Designing a minibinder against a Pseudomonas phage tail protein

The target is a phage tail protein from Pseudomonas: MPTYLIDDSGALMGPVELPVVPGLGEQTPSNAVRLPELLSEPNKGFAWTMFNHEPQQVVDLRGPMYRINDGSLEEWTSLGVPPERLTTKQFPGKYYVWREGDWALDKEAQRVALASAALLVRDQRLQEAATRIVPLQYAADLGDATEAEKASLLEWKRYSVKLNRIEQFSDYPLQIEWPSPPSNSLEL

The starting binder is: MKEEEKILEEQMKAYAKALAKAMEKLKKPGKSKRERRRDRFYYRWLLEEMNEIRRALRDLRRRRR

This is the structural model for those sequences.
């Protein structure tokens, strides 16, 4: 007769061959059961248990599951249908929320966050450009700018104008066409 | 008392032999997830049982003093 151990959750684990001790005869530990026949492979997502002295399949989704409120992991250790607050569906990542039995992208939250990040980067690059423009503009205002300085000033001003227009790109803020900064190379 | 100790020693021998076999099963490649889980559970179960036998032997031997 095949022997199955019973785990902490009540699932049948086996078949196993228990050690035979000379002089004690055949014994069945309290956490084991002997069945008349081998159990078939359980259906996917199920485990065998004992109910009213008969093997029955129950839902077995033990392991890591995802909380629907924030996508965090929780270890589920029970047999049976999990509570509705848990899902087997992997949390896809940032900007996803649980809606109607699945993870859905919150497009507005994504758009707002990406736009905020883009404007922060733009403002940093505008500040860097201003560092290059200010002395060139002073040279031009004083009538002292070289032809190379005048050309550089124009290039930095064009760059700054393009930075300020990134919101006009058709896929903004999901895709952004960032302008390239002027080259440091001198004409020779 | 001597009979009890001899029975526990024979249990320990049988369980140690089963543990060695279970350890070899854990090393076999190409097993399904279910088979690995079963074999790991059985291995741990044997360790727990052997710990209980050791505890019983220690307690029995202490009482003889």
């Amino acid at each position: 007769m095949p022997t199955y151990l019973i785990d902490d959750s009540g699932a049948l684990m086996g078949p196993v061959e228990l050690p035979v001790v000379p002089g004690l005869g055949e014994q069945t530990p309290s956490n084991a059961v002997r069945l008349p026949e081998l159990l078939s492979e359980p259906n996917k997502g199920f485990a065998w248990t004992m109910f009213n002295h008969e093997p029955q399949q129950v839902v077995d989704l033990r392991g890591p599951m995802y909380r629907i409120n924030d996508g965090s992991l929780e270890e589920w250790t029970s047999l049976g249908v999990p509570p509705e607050r848990l899902t087997t569906k992997q949390f896809p990542g940032k900007y996803y929320v649980w809606r109607e039995g699945d993870w859905a992208l919150d497009k507005e939250a994504q758009r707002v966050a990406l736009a905020s990040a883009a404007l922060l980067v733009r403002d940093q690059r505008l500040q860097e450009a201003a560092t290059r423009i200010v002395p060139l503009q002073y040279a031009a205002d004083l009538g002292d700018a070289t032809e190379a300085e005048k050309a550089s000033l124009l290039e930095w001003k064009r760059y700054s104008v393009k930075l300020n227009r990134i919101e006009q790109f058709s896929d903004y803020p999901l895709q952004i066409e960032w302008p390239s900064p002027p080259s440091n190379s001198l004409e020779l | 008392m001597k009979e009890e100790e001899k029975i526990l020693e024979e249990q320990m021998k049988a369980y140690a032999k089963a543990l060695a076999k279970a350890m070899e099963k854990l090393k076999k490649p190409g097993k399904s997830k279910r088979e690995r889980r079963r074999d790991r559970f059985y291995y741990r179960w044997l360790l727990e049982e052997m710990n209980e036998i050791r505890r019983a032997l220690r307690d029995l031997r202490r009482r003889r003093r």

All structures and binding effects described here are predicted by computation, not measured in an experiment.

The first mutant changes the binder by Arg34Val, Arg37Phe and Trp45Ile, and is predicted to weaken binding greatly. In the starting design, Arg34 and Arg37 form salt bridges with target Glu41 and Asp60, while Trp45 lies against target Leu5, Leu18 and Pro29 and hydrogen bonds to Asn31. The mutant cannot be placed reliably on the target, perhaps because it sheds two charges and a broad ring at once. The starting design remains the incumbent, the best so far and the parent of the next mutant.

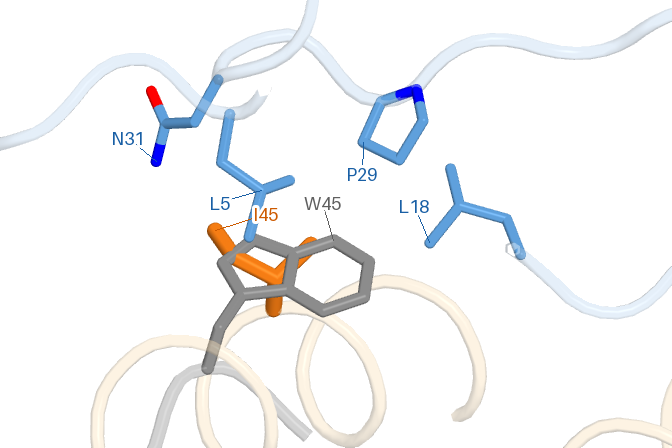
Trp45Ile, with the old side chain in gray, the new in orange, and target Leu5, Leu18, Pro29 and Asn31 in blue. Dashes in these pictures mark polar contacts in a single prediction; the discussion ignores those that don't recur across predictions.

Arg34His with Leu46Phe underperforms in silico and is dropped. Phe46 adds target Leu18 to the existing contact with Pro19, but His34 gives up the arginine's hold on target Glu41 and Pro42 and finds no lasting partner. That loss may outweigh the added packing.

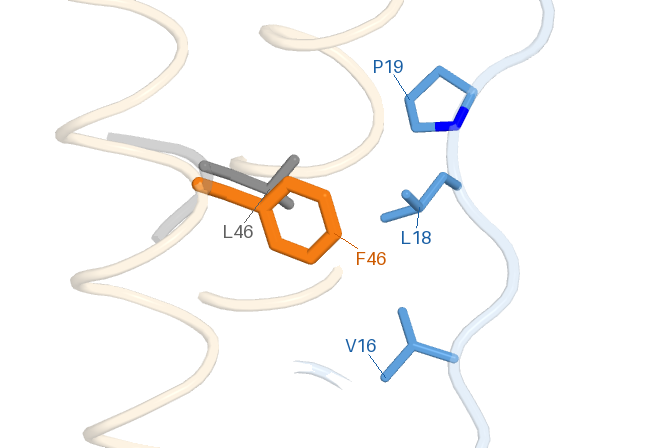
Leu46Phe beside target Val16, Leu18 and Pro19.

With Gln11Ile and Ala14Leu in the first helix, the modelled interaction gets much weaker. In the incumbent, which stays, Gln11 rests on target Val21 and Leu24, and Ala14 grazes the target loop from Pro19 to Val21. The branched replacements might crowd this loop, but no dependable model of their contacts emerges.

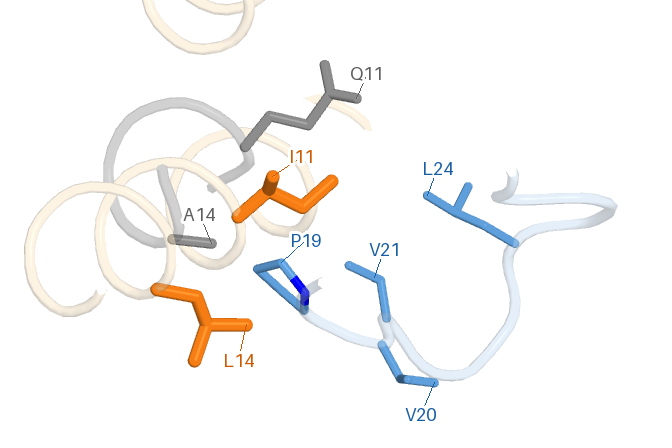
Ala14Leu and Gln11Ile with target Pro19, Val20, Val21 and Leu24.

The combination of Ile7Val, Gln11Tyr and Leu46Phe is predicted to impair binding. Val7 and Tyr11 keep their predecessors' partners, while position 46 trades target Pro19 for Leu18. Nearby, binder Tyr42 switches its hydrogen bond from the backbone of target Glu17 to that of Gly14. Both rejected Phe46 mutants also loosen binder Arg37 and Arg38 from target Met13 and Gly14, suggesting that the ring shifts the second helix.

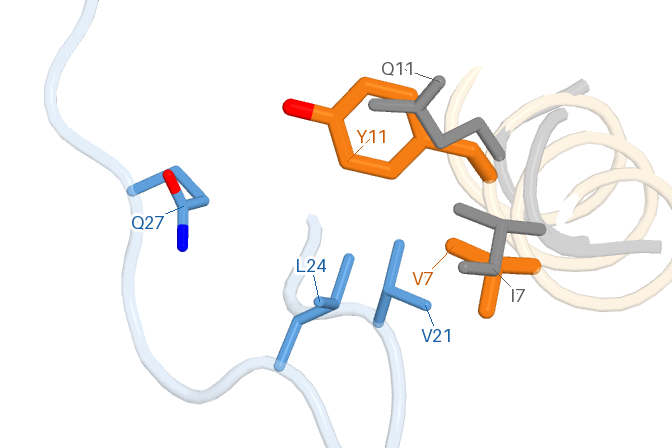
Gln11Tyr and Ile7Val near target Val21, Leu24 and Gln27.

Phe41Leu, on its own, is predicted to strengthen binding and is carried forward. Leucine meets the same target strand residues as phenylalanine: Leu5, Asp7 and Met13. Elsewhere, binder Lys33 and Arg34 gain hydrogen bonds to the target backbone, although some packing by Ile7 and Trp45 is lost. A smaller side chain that is still hydrophobic may let the helix settle better on these strands.

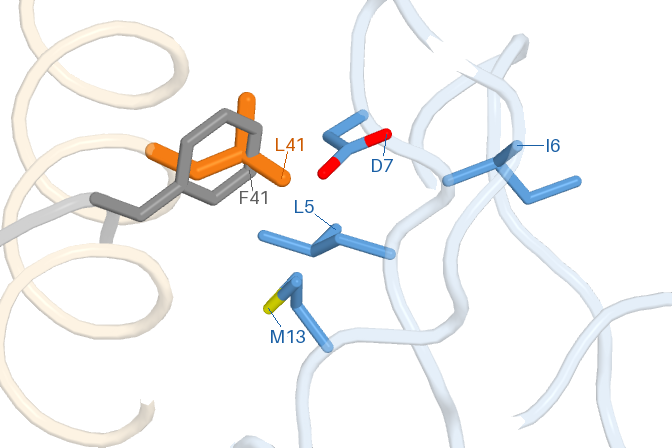
Phe41Leu with target Leu5, Ile6, Asp7 and Met13.

Glu10Asn is predicted to destabilize the complex and is not kept. The glutamate only brushes target Pro22, and the asparagine only brushes Val21, so local contacts explain little. The cost may be indirect, since binder Arg37 loses its packing and backbone hydrogen bond with target Arg62, and binder Tyr15 leaves target Val21.

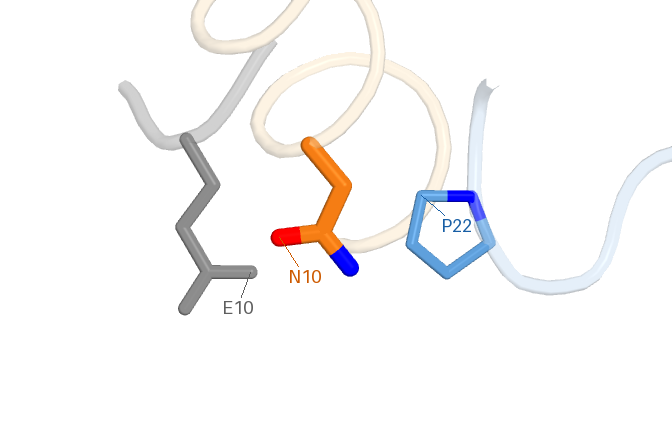
Glu10Asn next to target Pro22.

A mutant carrying Gln11Lys, Ala14Val and Arg34Tyr outperforms the incumbent in silico and replaces it. Lys11 stays on target Val21, and Val14 now joins it there. Position 34 leaves target Pro42 and Phe46 to lie against Met13 and hydrogen bond to the backbone of Leu12 and Gly14. Tyrosine suits a site where a nonpolar side chain adjoins exposed backbone, though the credit cannot be divided among the three changes.

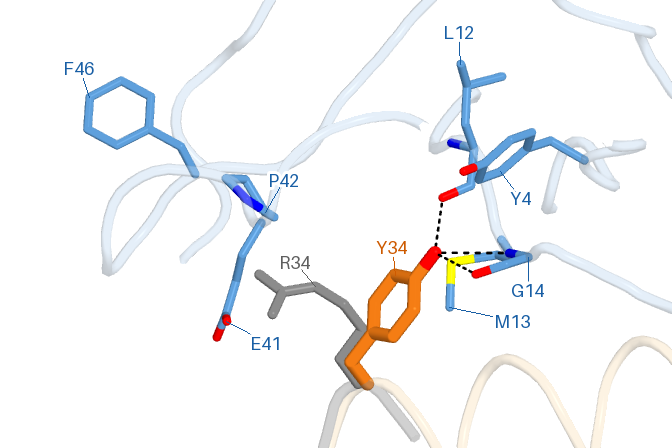
Arg34Tyr among target Leu12, Met13, Gly14, Pro42 and Phe46.

Tyr34Phe with Arg44Lys is predicted to weaken binding, so neither is retained. Lys44 preserves the arginine's salt bridge with target Asp8. Phe34 still covers target Met13, but without a hydroxyl it cannot bond to the backbone of Leu12 and Gly14. Those lost bonds are the likelier cause, although the lysine may contribute.

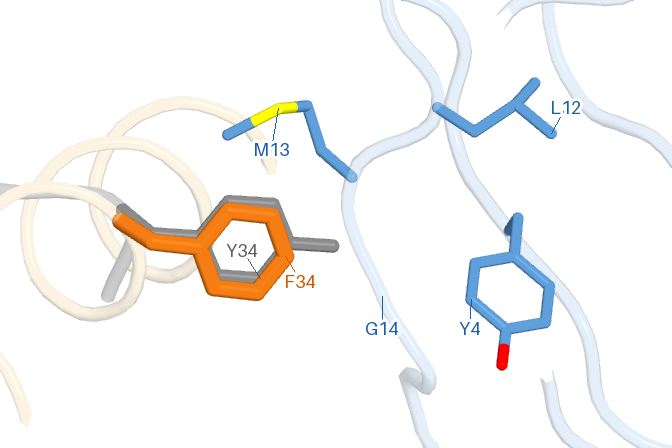
Tyr34Phe with target Tyr4, Leu12, Met13 and Gly14.

When Ile7Asn, Tyr34Trp and Arg38Tyr are combined, the modelled interaction gets weaker and the incumbent stands. Asn7 still meets target Leu24, and Tyr38 keeps the arginine's contacts with target Met13, Gly14 and Val16. Trp34, however, loses the backbone hydrogen bonds and hardly reaches Met13. A larger ring appears to be no substitute for a well-placed hydroxyl.

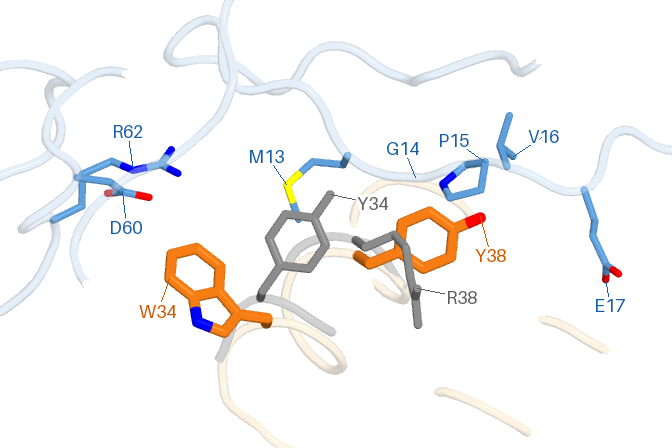
Arg38Tyr and Tyr34Trp beside target Met13, Gly14 and Val16.

Tyr42Trp with Trp45His leaves predicted binding about the same and is not adopted. Trp42 spreads onto target Leu18 and Pro19 but forfeits the tyrosine's hydrogen bond to the Glu17 backbone. The smaller His45 keeps target Pro29 while releasing Leu18, Pro19 and Gln27. One position may be covering the surface that the other vacates.

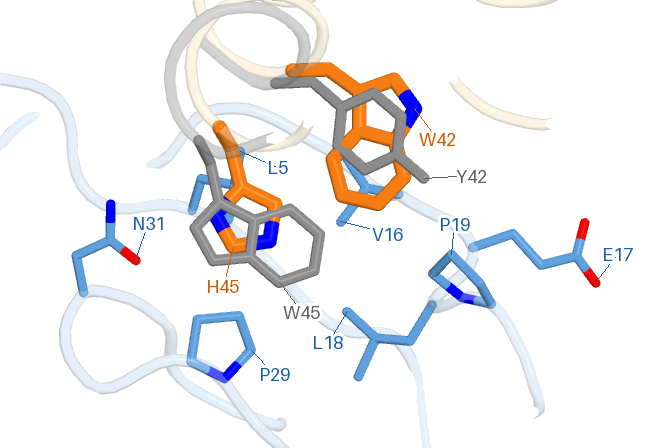
Tyr42Trp and Trp45His with target Glu17, Leu18, Pro19 and Pro29.

Leu46Ala makes no appreciable difference in silico, and the leucine stays. It only skims target Pro19, and alanine makes no persistent contact, while binder Val14 picks up Pro19. Position 46 seems to carry little of the incumbent's interface.

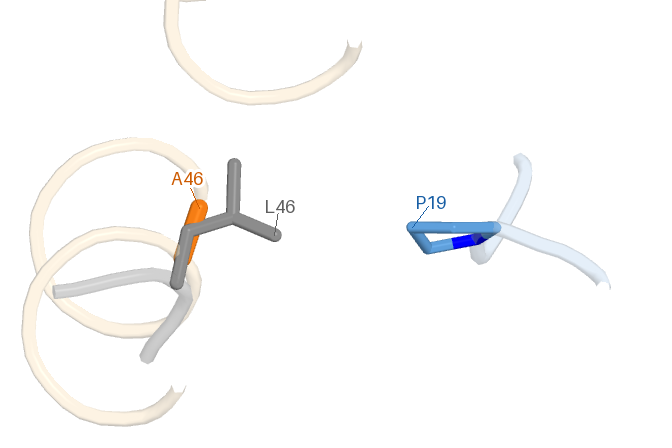
Leu46Ala near target Pro19.

Together, Lys11Leu, Ala18Ile and Arg37Leu are predicted to impair binding severely and are discarded. Leu11 and Ile18 gain packing on target Leu24 and Pro19, respectively. Leu37 loses the salt bridge to target Asp60 and the hydrogen bond to the Arg62 backbone. This is the most visible loss, but a poor fit of the new side chains in the first helix could also matter.

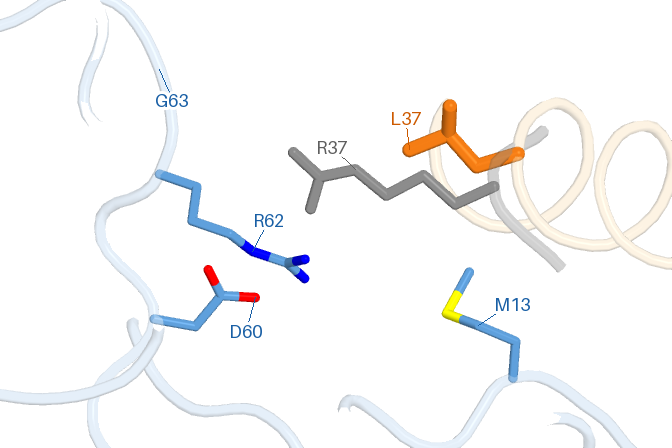
Arg37Leu with target Met13, Asp60, Arg62 and Gly63.

The mutant with Glu10Asp, Arg37Asp and Tyr42Met roughly matches the incumbent in silico without displacing it. Asp10 has no regular partner, and Met42 keeps target Leu5 and Val16 while exchanging Glu17 for Leu18. Asp37 loses the same polar bonds as Leu37 did, so their loss alone is unlikely to explain the previous result. Replacing a positive charge near target Arg62 with a negative one may compensate here.

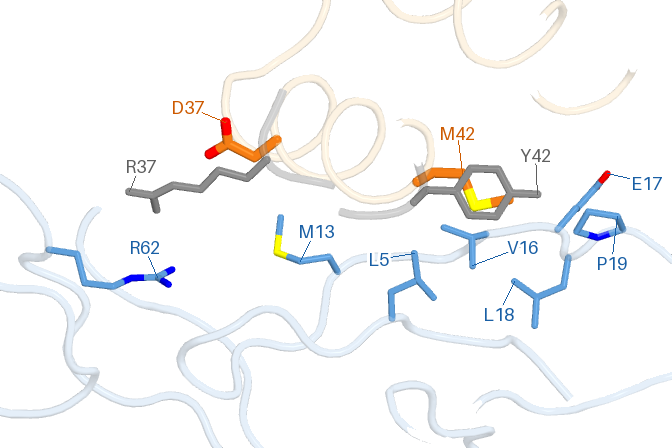
Tyr42Met and Arg37Asp with target Leu5, Met13, Val16, Leu18 and Arg62.

Lys11Val, Val14Trp and Arg38Asn are jointly predicted to destabilize the complex greatly, and the incumbent is retained. Its Lys11 and Val14 both sit against target Val21, and its Arg38 lies along target Met13, Gly14 and Val16. Tryptophan may be too bulky for position 14 and asparagine too short for 38, but the mutant's placement is too uncertain to tell.

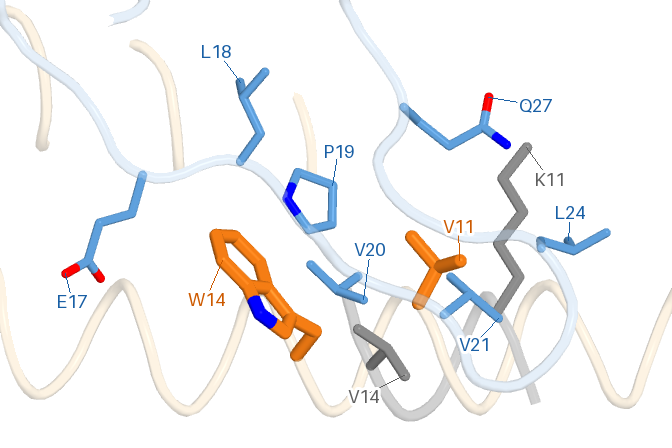
Val14Trp and Lys11Val beside target Pro19, Val20, Val21 and Leu24.

After Glu10Ala, Lys11Ala and Lys33Asp, the modelled interaction is essentially unchanged, and these changes are set aside. Ala10 gives up only a glancing contact, and even alanine at 11 reaches target Val21. Asp33 loses the hydrogen bond to the target Arg62 backbone, possibly offset by new contacts from binder Ser32 and Tyr34 to target Glu41.

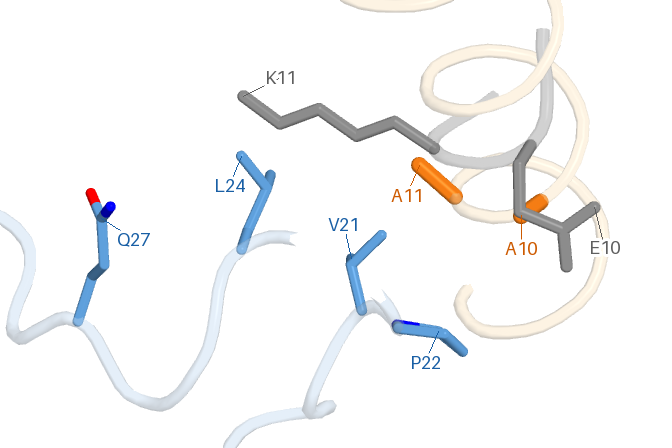
Lys11Ala and Glu10Ala near target Val21, Pro22, Leu24 and Gln27.

Tyr15Phe with Ala18Phe is predicted to improve binding, and both are kept. Phe15 retains target Gln27 and adds Pro19. Where Ala18 scarcely reached Pro19, Phe18 lies across target Glu17, Leu18 and Pro19. Aromatic faces pack well against proline rings, which plausibly explains the gain, although neither change is tested alone.

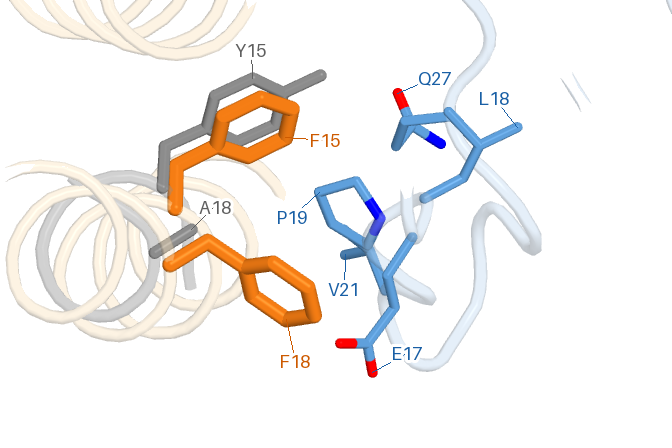
Tyr15Phe and Ala18Phe with target Glu17, Leu18, Pro19 and Gln27.

The best design overall carries Gln11Lys, Ala14Val, Tyr15Phe, Ala18Phe, Arg34Tyr and Phe41Leu. Its interface is confidently modelled, and it far outperforms the starting binder in silico. Its sequence is: MKEEEKILEEKMKVFAKFLAKAMEKLKKPGKSKYERRRDRLYYRWLLEEMNEIRRALRDLRRRRR

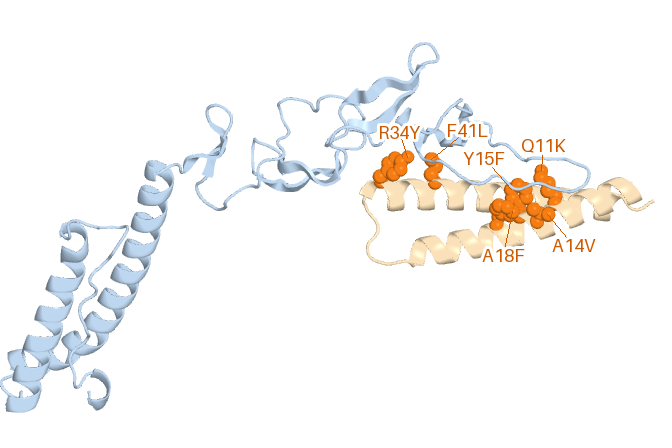
The final complex, with the target in pale blue, the binder in pale orange and side chains that differ from the start as orange spheres.

Against this target, the predictions favor nonpolar packing of the appropriate size, supported by hydrogen bonds to exposed backbone. On the binder's first helix, that means a compact valine at 14 against target Val21 and phenylalanines at 15 and 18 around target Pro19. On the second, it means leucine rather than phenylalanine at 41, the only gain traced to a single change, and tyrosine at 34 to engage both target Met13 and the neighbouring backbone. Binder positions 42 and 45 cover the target patch around Leu5, Val16, Leu18 and Pro29 with large side chains, with some latitude in their identity.

Binder Arg37 and Arg44 pair with target Asp60 and Asp8, although the first pairing can be spared in at least one combination. Binder positions 11 and 46 tolerate alanine. The predictions disfavor asparagine at 10 and, less certainly because the changes come in groups, phenylalanine or tryptophan in place of Tyr34, leucine or tryptophan at 14, a hydrophobic residue at 37, and phenylalanine at 46.